Interviewer: What surface of the target does this binder cover?

Designer: The target is 6-carboxy-5,6,7,8-tetrahydropterin synthase from Elusimicrobiota, possibly one domain of it. The binder, a nanobody, lies across a largely helical face where lysines and arginines mix with hydrophobic side chains. All structures and binding outcomes here are computed, with nothing measured in a lab.

Interviewer: The target sequence is: MKKVYLTQCGQFAARHGHGGTLAEASHEHNFHYEITFHGPLNEEGYLIDFRVLQDFFTHKINTRLHHADLNSLFSNPTTETLAIWLFERVQAKFPFVYSVKVAEESDRWIEYRGEE

The starting nanobody is: EVQLQESGGGLVQAGGSLRLSCAASGRTSSIGVMGWFRQAPGKEREFVAEILIRGDITYYADSVKGRFTISRDNAKNTVYLQMNSLKPEDTAVYYCAAELRLESSNDYWGQGTQVTVSS

The predicted pose of the binder on its target:
Amino acid sequence: MKKVYLTQCGQFAARHGHGGTLAEASHEHNFHYEITFHGPLNEEGYLIDFRVLQDFFTHKINTRLHHADLNSLFSNPTTETLAIWLFERVQAKFPFVYSVKVAEESDRWIEYRGEE
Amino acid sequence: EVQLQESGGGLVQAGGSLRLSCAASGRTSSIGVMGWFRQAPGKEREFVAEILIRGDITYYADSVKGRFTISRDNAKNTVYLQMNSLKPEDTAVYYCAAELRLESSNDYWGQGTQVTVSS
Repeated sequence: MKKVYLTQCGQFAARHGHGGTLAEASHEHNFHYEITFHGPLNEEGYLIDFRVLQDFFTHKINTRLHHADLNSLFSNPTTETLAIWLFERVQAKFPFVYSVKVAEESDRWIEYRGEE
Repeated sequence: EVQLQESGGGLVQAGGSLRLSCAASGRTSSIGVMGWFRQAPGKEREFVAEILIRGDITYYADSVKGRFTISRDNAKNTVYLQMNSLKPEDTAVYYCAAELRLESSNDYWGQGTQVTVSS
């Protein structure tokens, strides 16, 4: 049985700060993410229905995160905790989640592969 | 389809507690996430808490962390929001929401229950 990798990329701008002395960050930071799925094709030749995938990221991920204050949505968000949340949140909707990568205005990416 | 019914709202004095319930019926085995949102007069609806059914993983808005606890009873298809140390700014209509796995991006919402916290 042939298997494929599907990567959904996205980006959003959001405000955040540490829970310490600099919690009042006033401007947005750009975040980029990649969600990778790995698995077999279904009977229609897809790993995941593209329309369902696109609707989910538009309405459930980007709408929640874009222009948001991440400190209002999460306690003490870091790029690491955001990657973990993304992995778990996507996994709640879809099978075959392989990895999540997140970068905050950086060439450095945090990758989470569901390891516990 | 899924139907959601909230209960447990009411009037409480600041510092008090309330427990909201959300009973789900219909295609409940397809639910991947349940959660709570709230909307105060003149404000946008905001996220409060969610529980990811797989693993019972919980996430909270910062404004309620440490005061509110979301939990679930698998046998009853019911999600709870225990609200402690209530403040006047918690006054809002609280909505239960559910998201199905795999299929449409449509969310299911309850009708809402009013929580009023007096000073």

Numbering runs sequentially along each chain, with no antibody scheme. Is this binder improved by L52D?

Designer: It appears not; predicted binding worsens sharply. The binder's Leu52, in CDR2, rests against the target's Glu88, Arg89 and Ala92. With aspartate there, no reliable pose emerges. It probably gives up hydrophobic contact while bringing a negative charge close to Glu88.

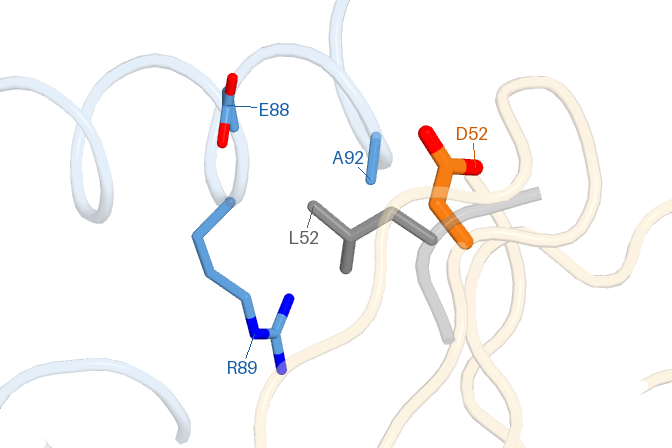
L52D beside the target's Glu88, Arg89 and Ala92, with the old side chain gray, the new one orange and target residues blue. Here and below, any dashes link polar atoms that lie close in one sampled model; a bond that most other predictions lack is treated as absent in the text.

Interviewer: Would G32N, in CDR1, tighten or loosen the grip on the target?

Designer: Loosen it greatly, the prediction says. Gly32 only grazes the target's Ala92. Asparagine leans on that residue and hydrogen-bonds to its backbone, and CDR3 gains contacts too, so the contacts don't explain the loss. The loop may need glycine's small size or backbone freedom.

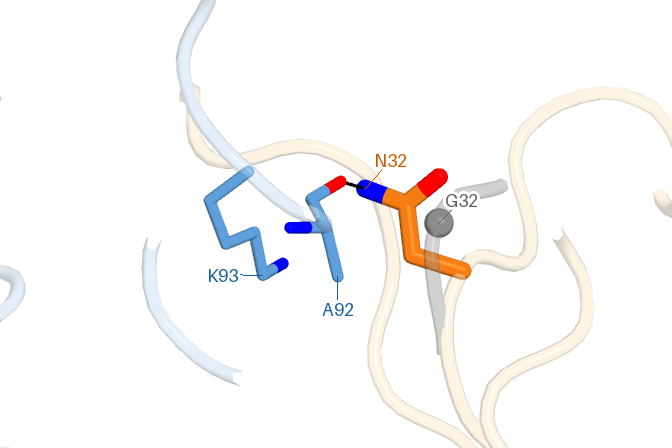
G32N near the target's Ala92 and Lys93.

Interviewer: True or false: D107H, in CDR3, would boost affinity.

Designer: False; predicted affinity goes down. Asp107 forms a salt bridge with the target's Lys60. Histidine still touches and hydrogen-bonds to that lysine, but the charge pairing goes, as does the bridge from the binder's Glu99 to Lys60. A mostly neutral ring seems a poor substitute for an acid here.

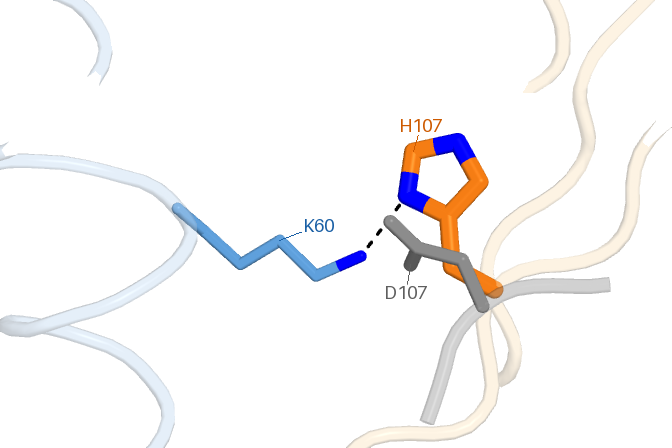
D107H with the target's Lys60.

Interviewer: Does E103Q, also in CDR3, push affinity up or down?

Designer: Neither direction, in the prediction. Glu103 skims the target's Val52 and Lys93, and glutamine skims Asp49 and Val52. Neither engages firmly, which may be why removing the charge matters so little.

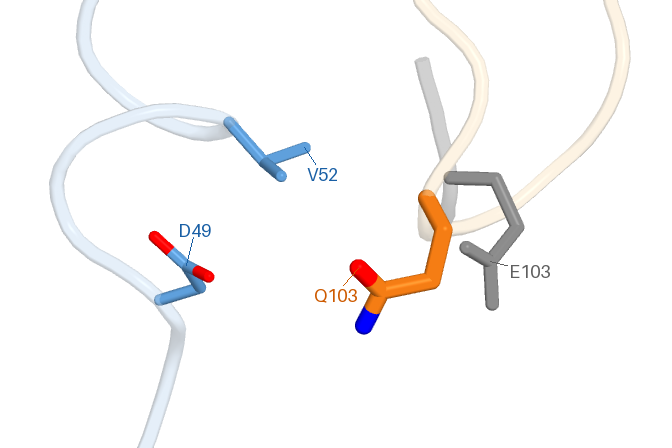
E103Q near the target's Asp49 and Val52.

Interviewer: Is the binder improved by R101K?

Designer: It appears so; predicted binding strengthens, making this the best design so far. Both side chains at this CDR3 position only brush the target's Ala92 and Lys93. Elsewhere, the binder's Val33 and Glu50 settle against the target's Arg89, while Glu99 trades its salt bridge to Lys60 for simple contact. The benefit may be indirect, with the slimmer lysine letting its neighbours seat differently.

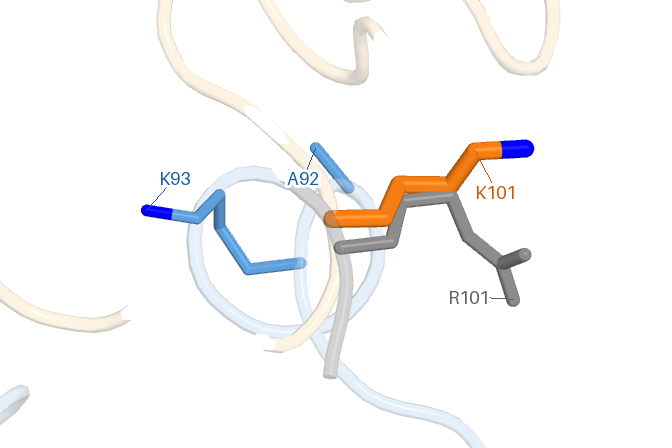
R101K beside the target's Ala92 and Lys93.

Interviewer: On that background, would Y59F in CDR2 tighten or loosen the grip?

Designer: Tighten it, by the prediction, so this becomes the best design so far. Tyr59 lies against the target's Phe74 and Trp85 and hydrogen-bonds to Glu88. Phenylalanine gives up that bond, keeps both aromatic neighbours and adds Arg64 and Leu73. The pose shifts: the binder's Asp62 and Lys65 gain hydrogen bonds to the target's Ser72, while its Arg54 leaves Gln91. I infer that the ring fits this hydrophobic patch better without its hydroxyl.

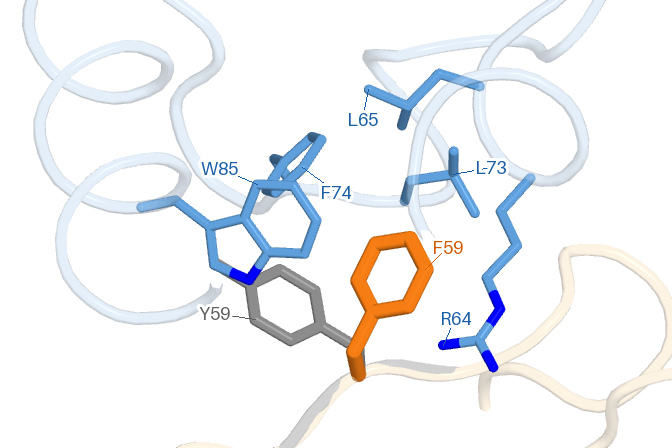
Y59F among the target's Arg64, Leu65, Leu73, Phe74 and Trp85, with the old binder laid onto the new pose.

Interviewer: Now carrying R101K/Y59F, true or false: L102N would boost affinity.

Designer: False; predicted affinity stays level. Leu102, in CDR3, bonds backbone to backbone with the target's Lys93. Asparagine preserves that bond and adds contact with Pro95. A main-chain bond can survive a side-chain swap, which probably explains the tolerance.

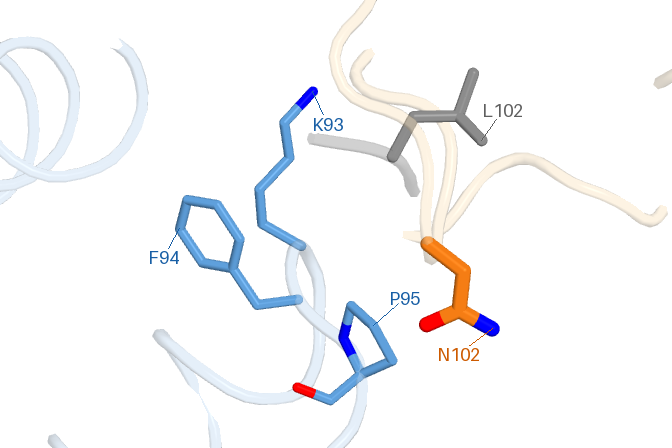
L102N with the target's Lys93, Phe94 and Pro95.

Interviewer: What is your opinion of N106S: up or down?

Designer: Neither is expected. Asparagine and serine at this CDR3 position both lack any lasting contact with the target, so there is little to gain or lose.

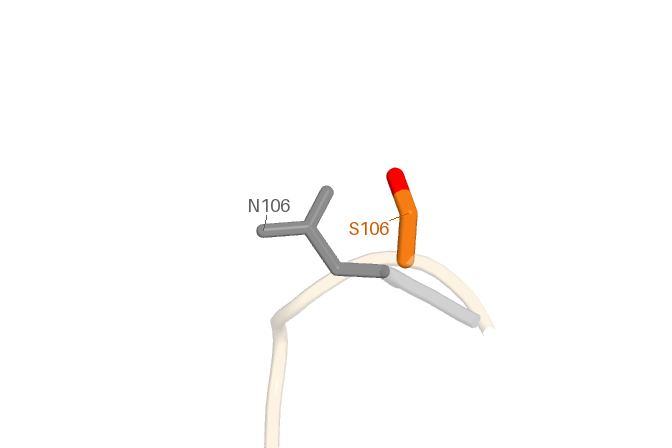
N106S, with no target residue close enough to be drawn.

Interviewer: Is the binder improved by L102F?

Designer: It appears not; predicted binding hardly changes. Phenylalanine retains the backbone bond to the target's Lys93 and reaches Phe94 and Pro95. However, the binder's Lys65 and Ser104 lose hydrogen bonds, perhaps offsetting the added contact. Leucine stays.

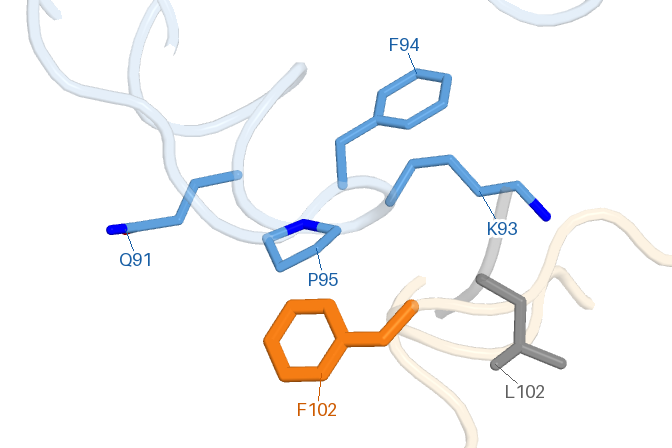
L102F near the target's Gln91, Lys93, Phe94 and Pro95.

Interviewer: Would V33Y, in CDR1, tighten or loosen the grip?

Designer: Loosen it severely, as modelled. Val33 sits lightly against the target's Arg89 and Ala92. Tyrosine presses on Arg89, but the binder's Glu50 loses its close packing there, and Asp62 and Lys65 lose hydrogen bonds to the target's Ser72 and Leu73. The large ring probably crowds the interface.

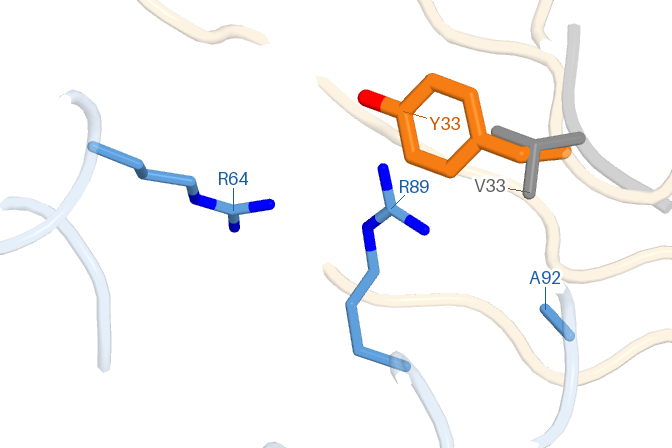
V33Y with the target's Arg64, Arg89 and Ala92.

Interviewer: True or false: L100N, in CDR3, would raise affinity.

Designer: False; computed affinity holds steady. Leu100 hydrogen-bonds to the target's Lys93 through its own backbone, and asparagine does the same. The side chain seems to contribute little.

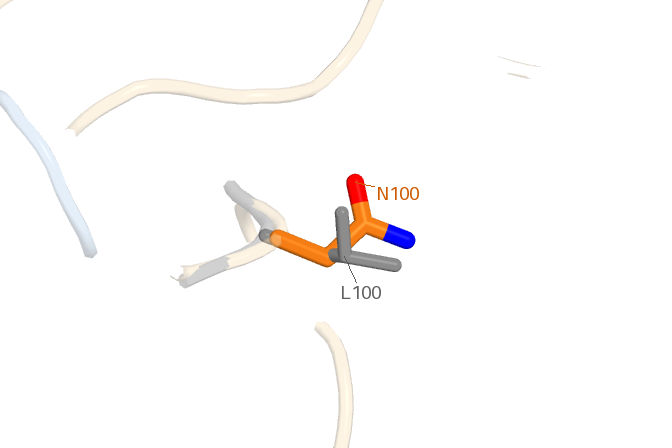
L100N, with no target residue near enough to be shown.

Interviewer: Does E103Y move affinity up or down?

Designer: Neither direction, according to the prediction. In the best design so far, Glu103 touches the target's Ile48. Tyrosine keeps that contact and extends to Pro95 and Phe96, but covering more of these hydrophobic loop residues apparently isn't enough.

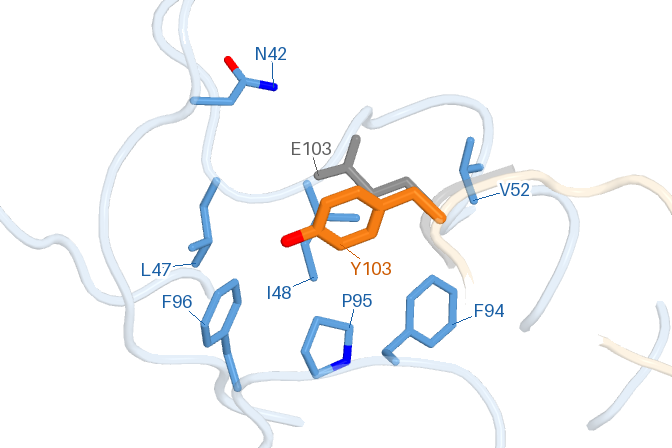
E103Y among the target's Asn42, Leu47, Ile48, Val52, Phe94, Pro95 and Phe96.

Interviewer: Is the binder improved by E103S?

Designer: It appears not; the prediction is about the same. Serine gives up the target's Ile48 and makes a backbone hydrogen bond to Lys93, while the binder's Ser104 loses its own. That looks like an even exchange.

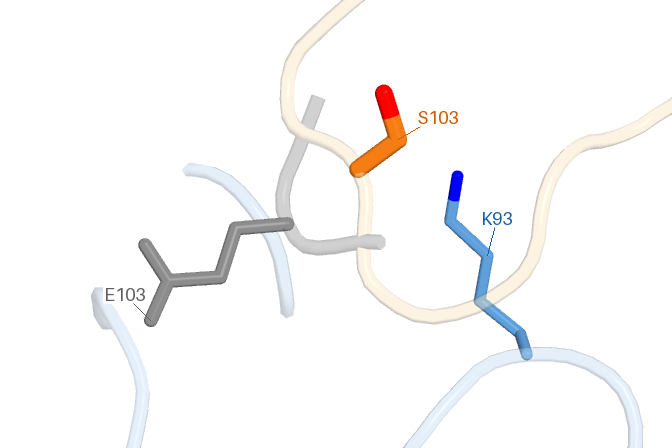
E103S beside the target's Lys93, with the old binder laid onto the new pose.

Interviewer: Would G32L tighten or loosen the grip?

Designer: It is predicted to loosen it greatly. Glycine sits by the target's Ala92, whereas leucine ends up against Leu73, with the binder in a different pose. That suggests the original arrangement cannot accommodate it.

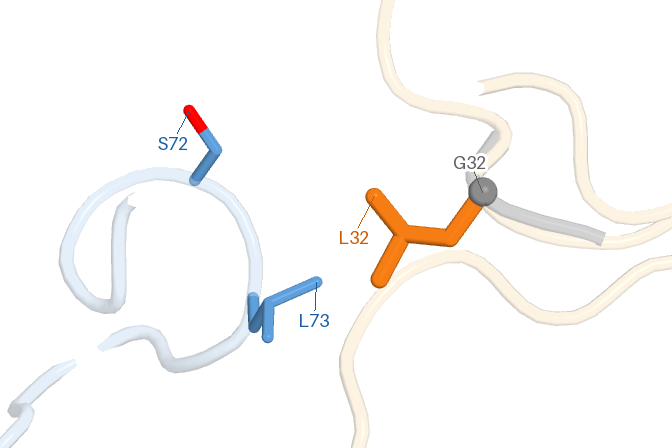
G32L near the target's Ser72 and Leu73, with the old binder laid onto the new pose.

Interviewer: True or false: E99Q, in CDR3, would boost affinity.

Designer: False; predicted affinity falls steeply. In the best design so far, Glu99 forms salt bridges with the target's Lys60 and Arg89 and lies against Lys93. Glutamine keeps the Lys93 contact and hydrogen-bonds to Arg89, but the bridges vanish. Since the two side chains have nearly the same shape, the negative charge is probably what counts.

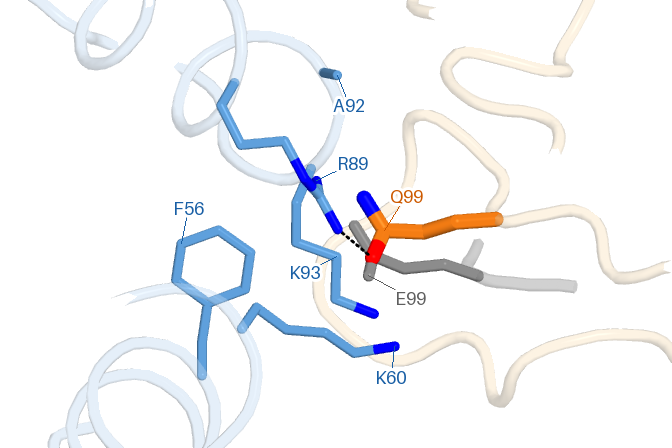
E99Q among the target's Phe56, Lys60, Arg89, Ala92 and Lys93.

Interviewer: I'd welcome your opinion on whether E103R pushes affinity up or down.

Designer: Up, in the prediction, and this variant becomes the best design so far. Where glutamate touches the target's Ile48, arginine hydrogen-bonds to the backbone of Pro40, Tyr46 and Leu47, lies against Asn42 and Phe96, and bonds main chain to main chain with Asp49. The binder's Lys101 also gains a bond to the backbone of Gln91, and Val33 closes on Arg89 and Ala92, though Asp62, Leu100 and Ser104 lose hydrogen bonds. Glutamine, tyrosine and serine remove the acid without benefit, so I credit arginine's reach and its ability to donate to backbone carbonyls.

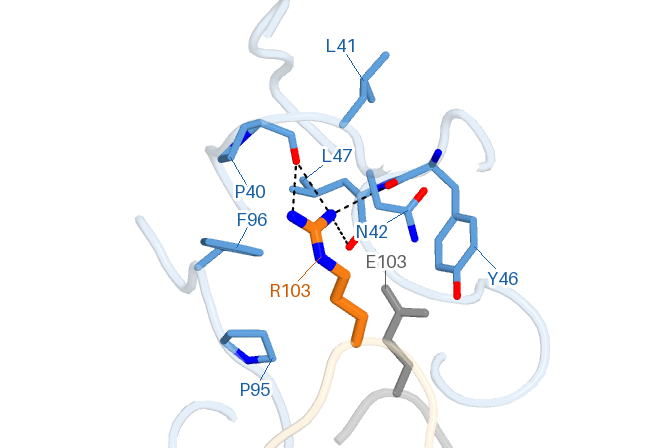
E103R with the target's Pro40, Leu41, Asn42, Tyr46, Leu47, Pro95 and Phe96.

Interviewer: With Arg103 in place, is the binder improved by L102F?

Designer: It appears not; predicted binding worsens. Phenylalanine again keeps the backbone bond to the target's Lys93 and contacts Phe94 and Pro95. Leu100 and Ser104 regain their bonds, but the binder loses the Lys101 bond to Gln91 and the Val33 contacts that arrive with Arg103. A mutation that is neutral beside glutamate may thus disturb the loop arrangement that arginine favors.

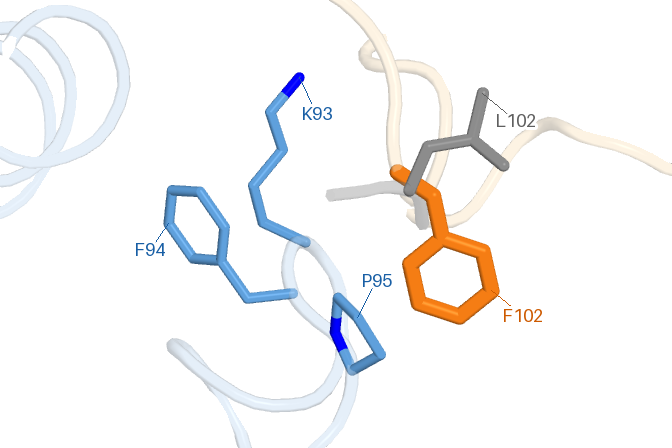
L102F beside the target's Lys93, Phe94 and Pro95.

Interviewer: Would G32A tighten or loosen the grip?

Designer: Loosen it by a wide margin, as computed. Alanine grazes the target's Ala92 just as glycine does, yet the binder's Val33 slips off Ala92, and Leu52 and Ile57 leave Glu88. With asparagine, leucine and even a methyl group all costly, the position seems to need glycine's compactness or flexibility.

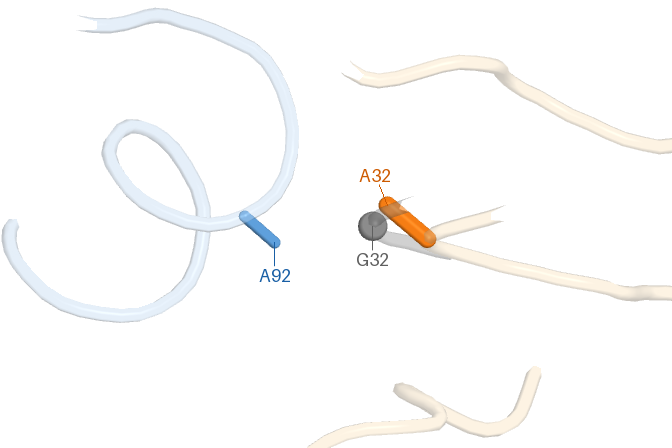
G32A next to the target's Ala92.

Interviewer: True or false: I57L, in CDR2, would boost affinity.

Designer: False; expected affinity stays level. Ile57 rests on the target's Glu88, and leucine rests on Trp85 instead. One hydrophobic side chain seems to serve as well as the other, so isoleucine stays.

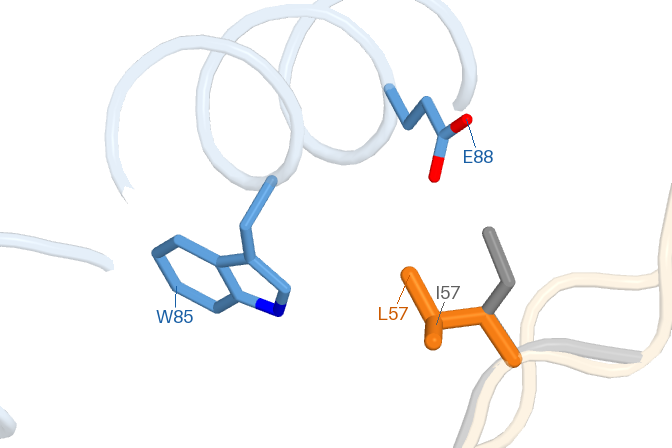
I57L near the target's Trp85 and Glu88.

Interviewer: Which design is best overall?

Designer: The one carrying Y59F/R101K/E103R. It is predicted to bind far better than the starting nanobody, with a confidently modelled interface.

Its sequence is: EVQLQESGGGLVQAGGSLRLSCAASGRTSSIGVMGWFRQAPGKEREFVAEILIRGDITFYADSVKGRFTISRDNAKNTVYLQMNSLKPEDTAVYYCAAELKLRSSNDYWGQGTQVTVSS

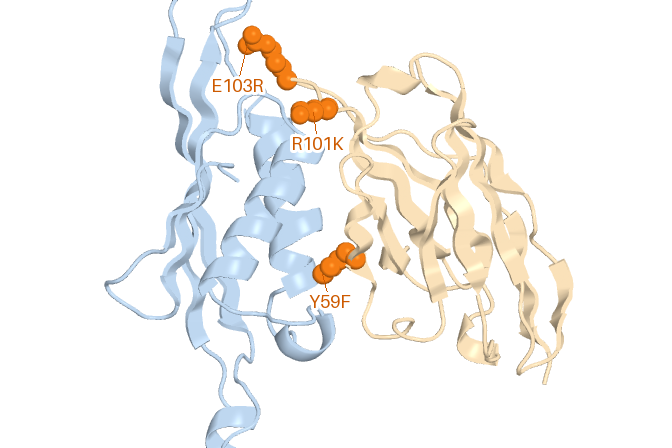
The whole final complex, with the target pale blue, the binder pale orange and the side chains that differ from the start as orange spheres.

Interviewer: So what does this target want from a binder?

Designer: The predictions favor acids facing its basic residues. The binder's Glu99 pairs with the target's Lys60 and Arg89, and Asp107 with Lys60 and Lys93. Glu50 pairs with Arg64 and Arg89, though no variant tests it.

They also favor hydrophobic side chains in CDR2: Leu52 against the target's helix at Glu88, Arg89 and Ala92, and Phe59 in the patch formed by Arg64, Leu73, Phe74 and Trp85. In CDR3, they prefer lysine to arginine at 101, and arginine at 103 to reach the target's loop backbone at Pro40, Tyr46 and Leu47. Binder positions 57, 100 and 106 tolerate the swaps tried.

The changes to avoid, on these predictions, are replacing Gly32, putting a bulky ring at 33 or an acid at 52, neutralizing 99 or 107, and placing phenylalanine at 102 beside Arg103. Extra contacts alone are no guarantee, especially when they come at the expense of a neighbour's fit.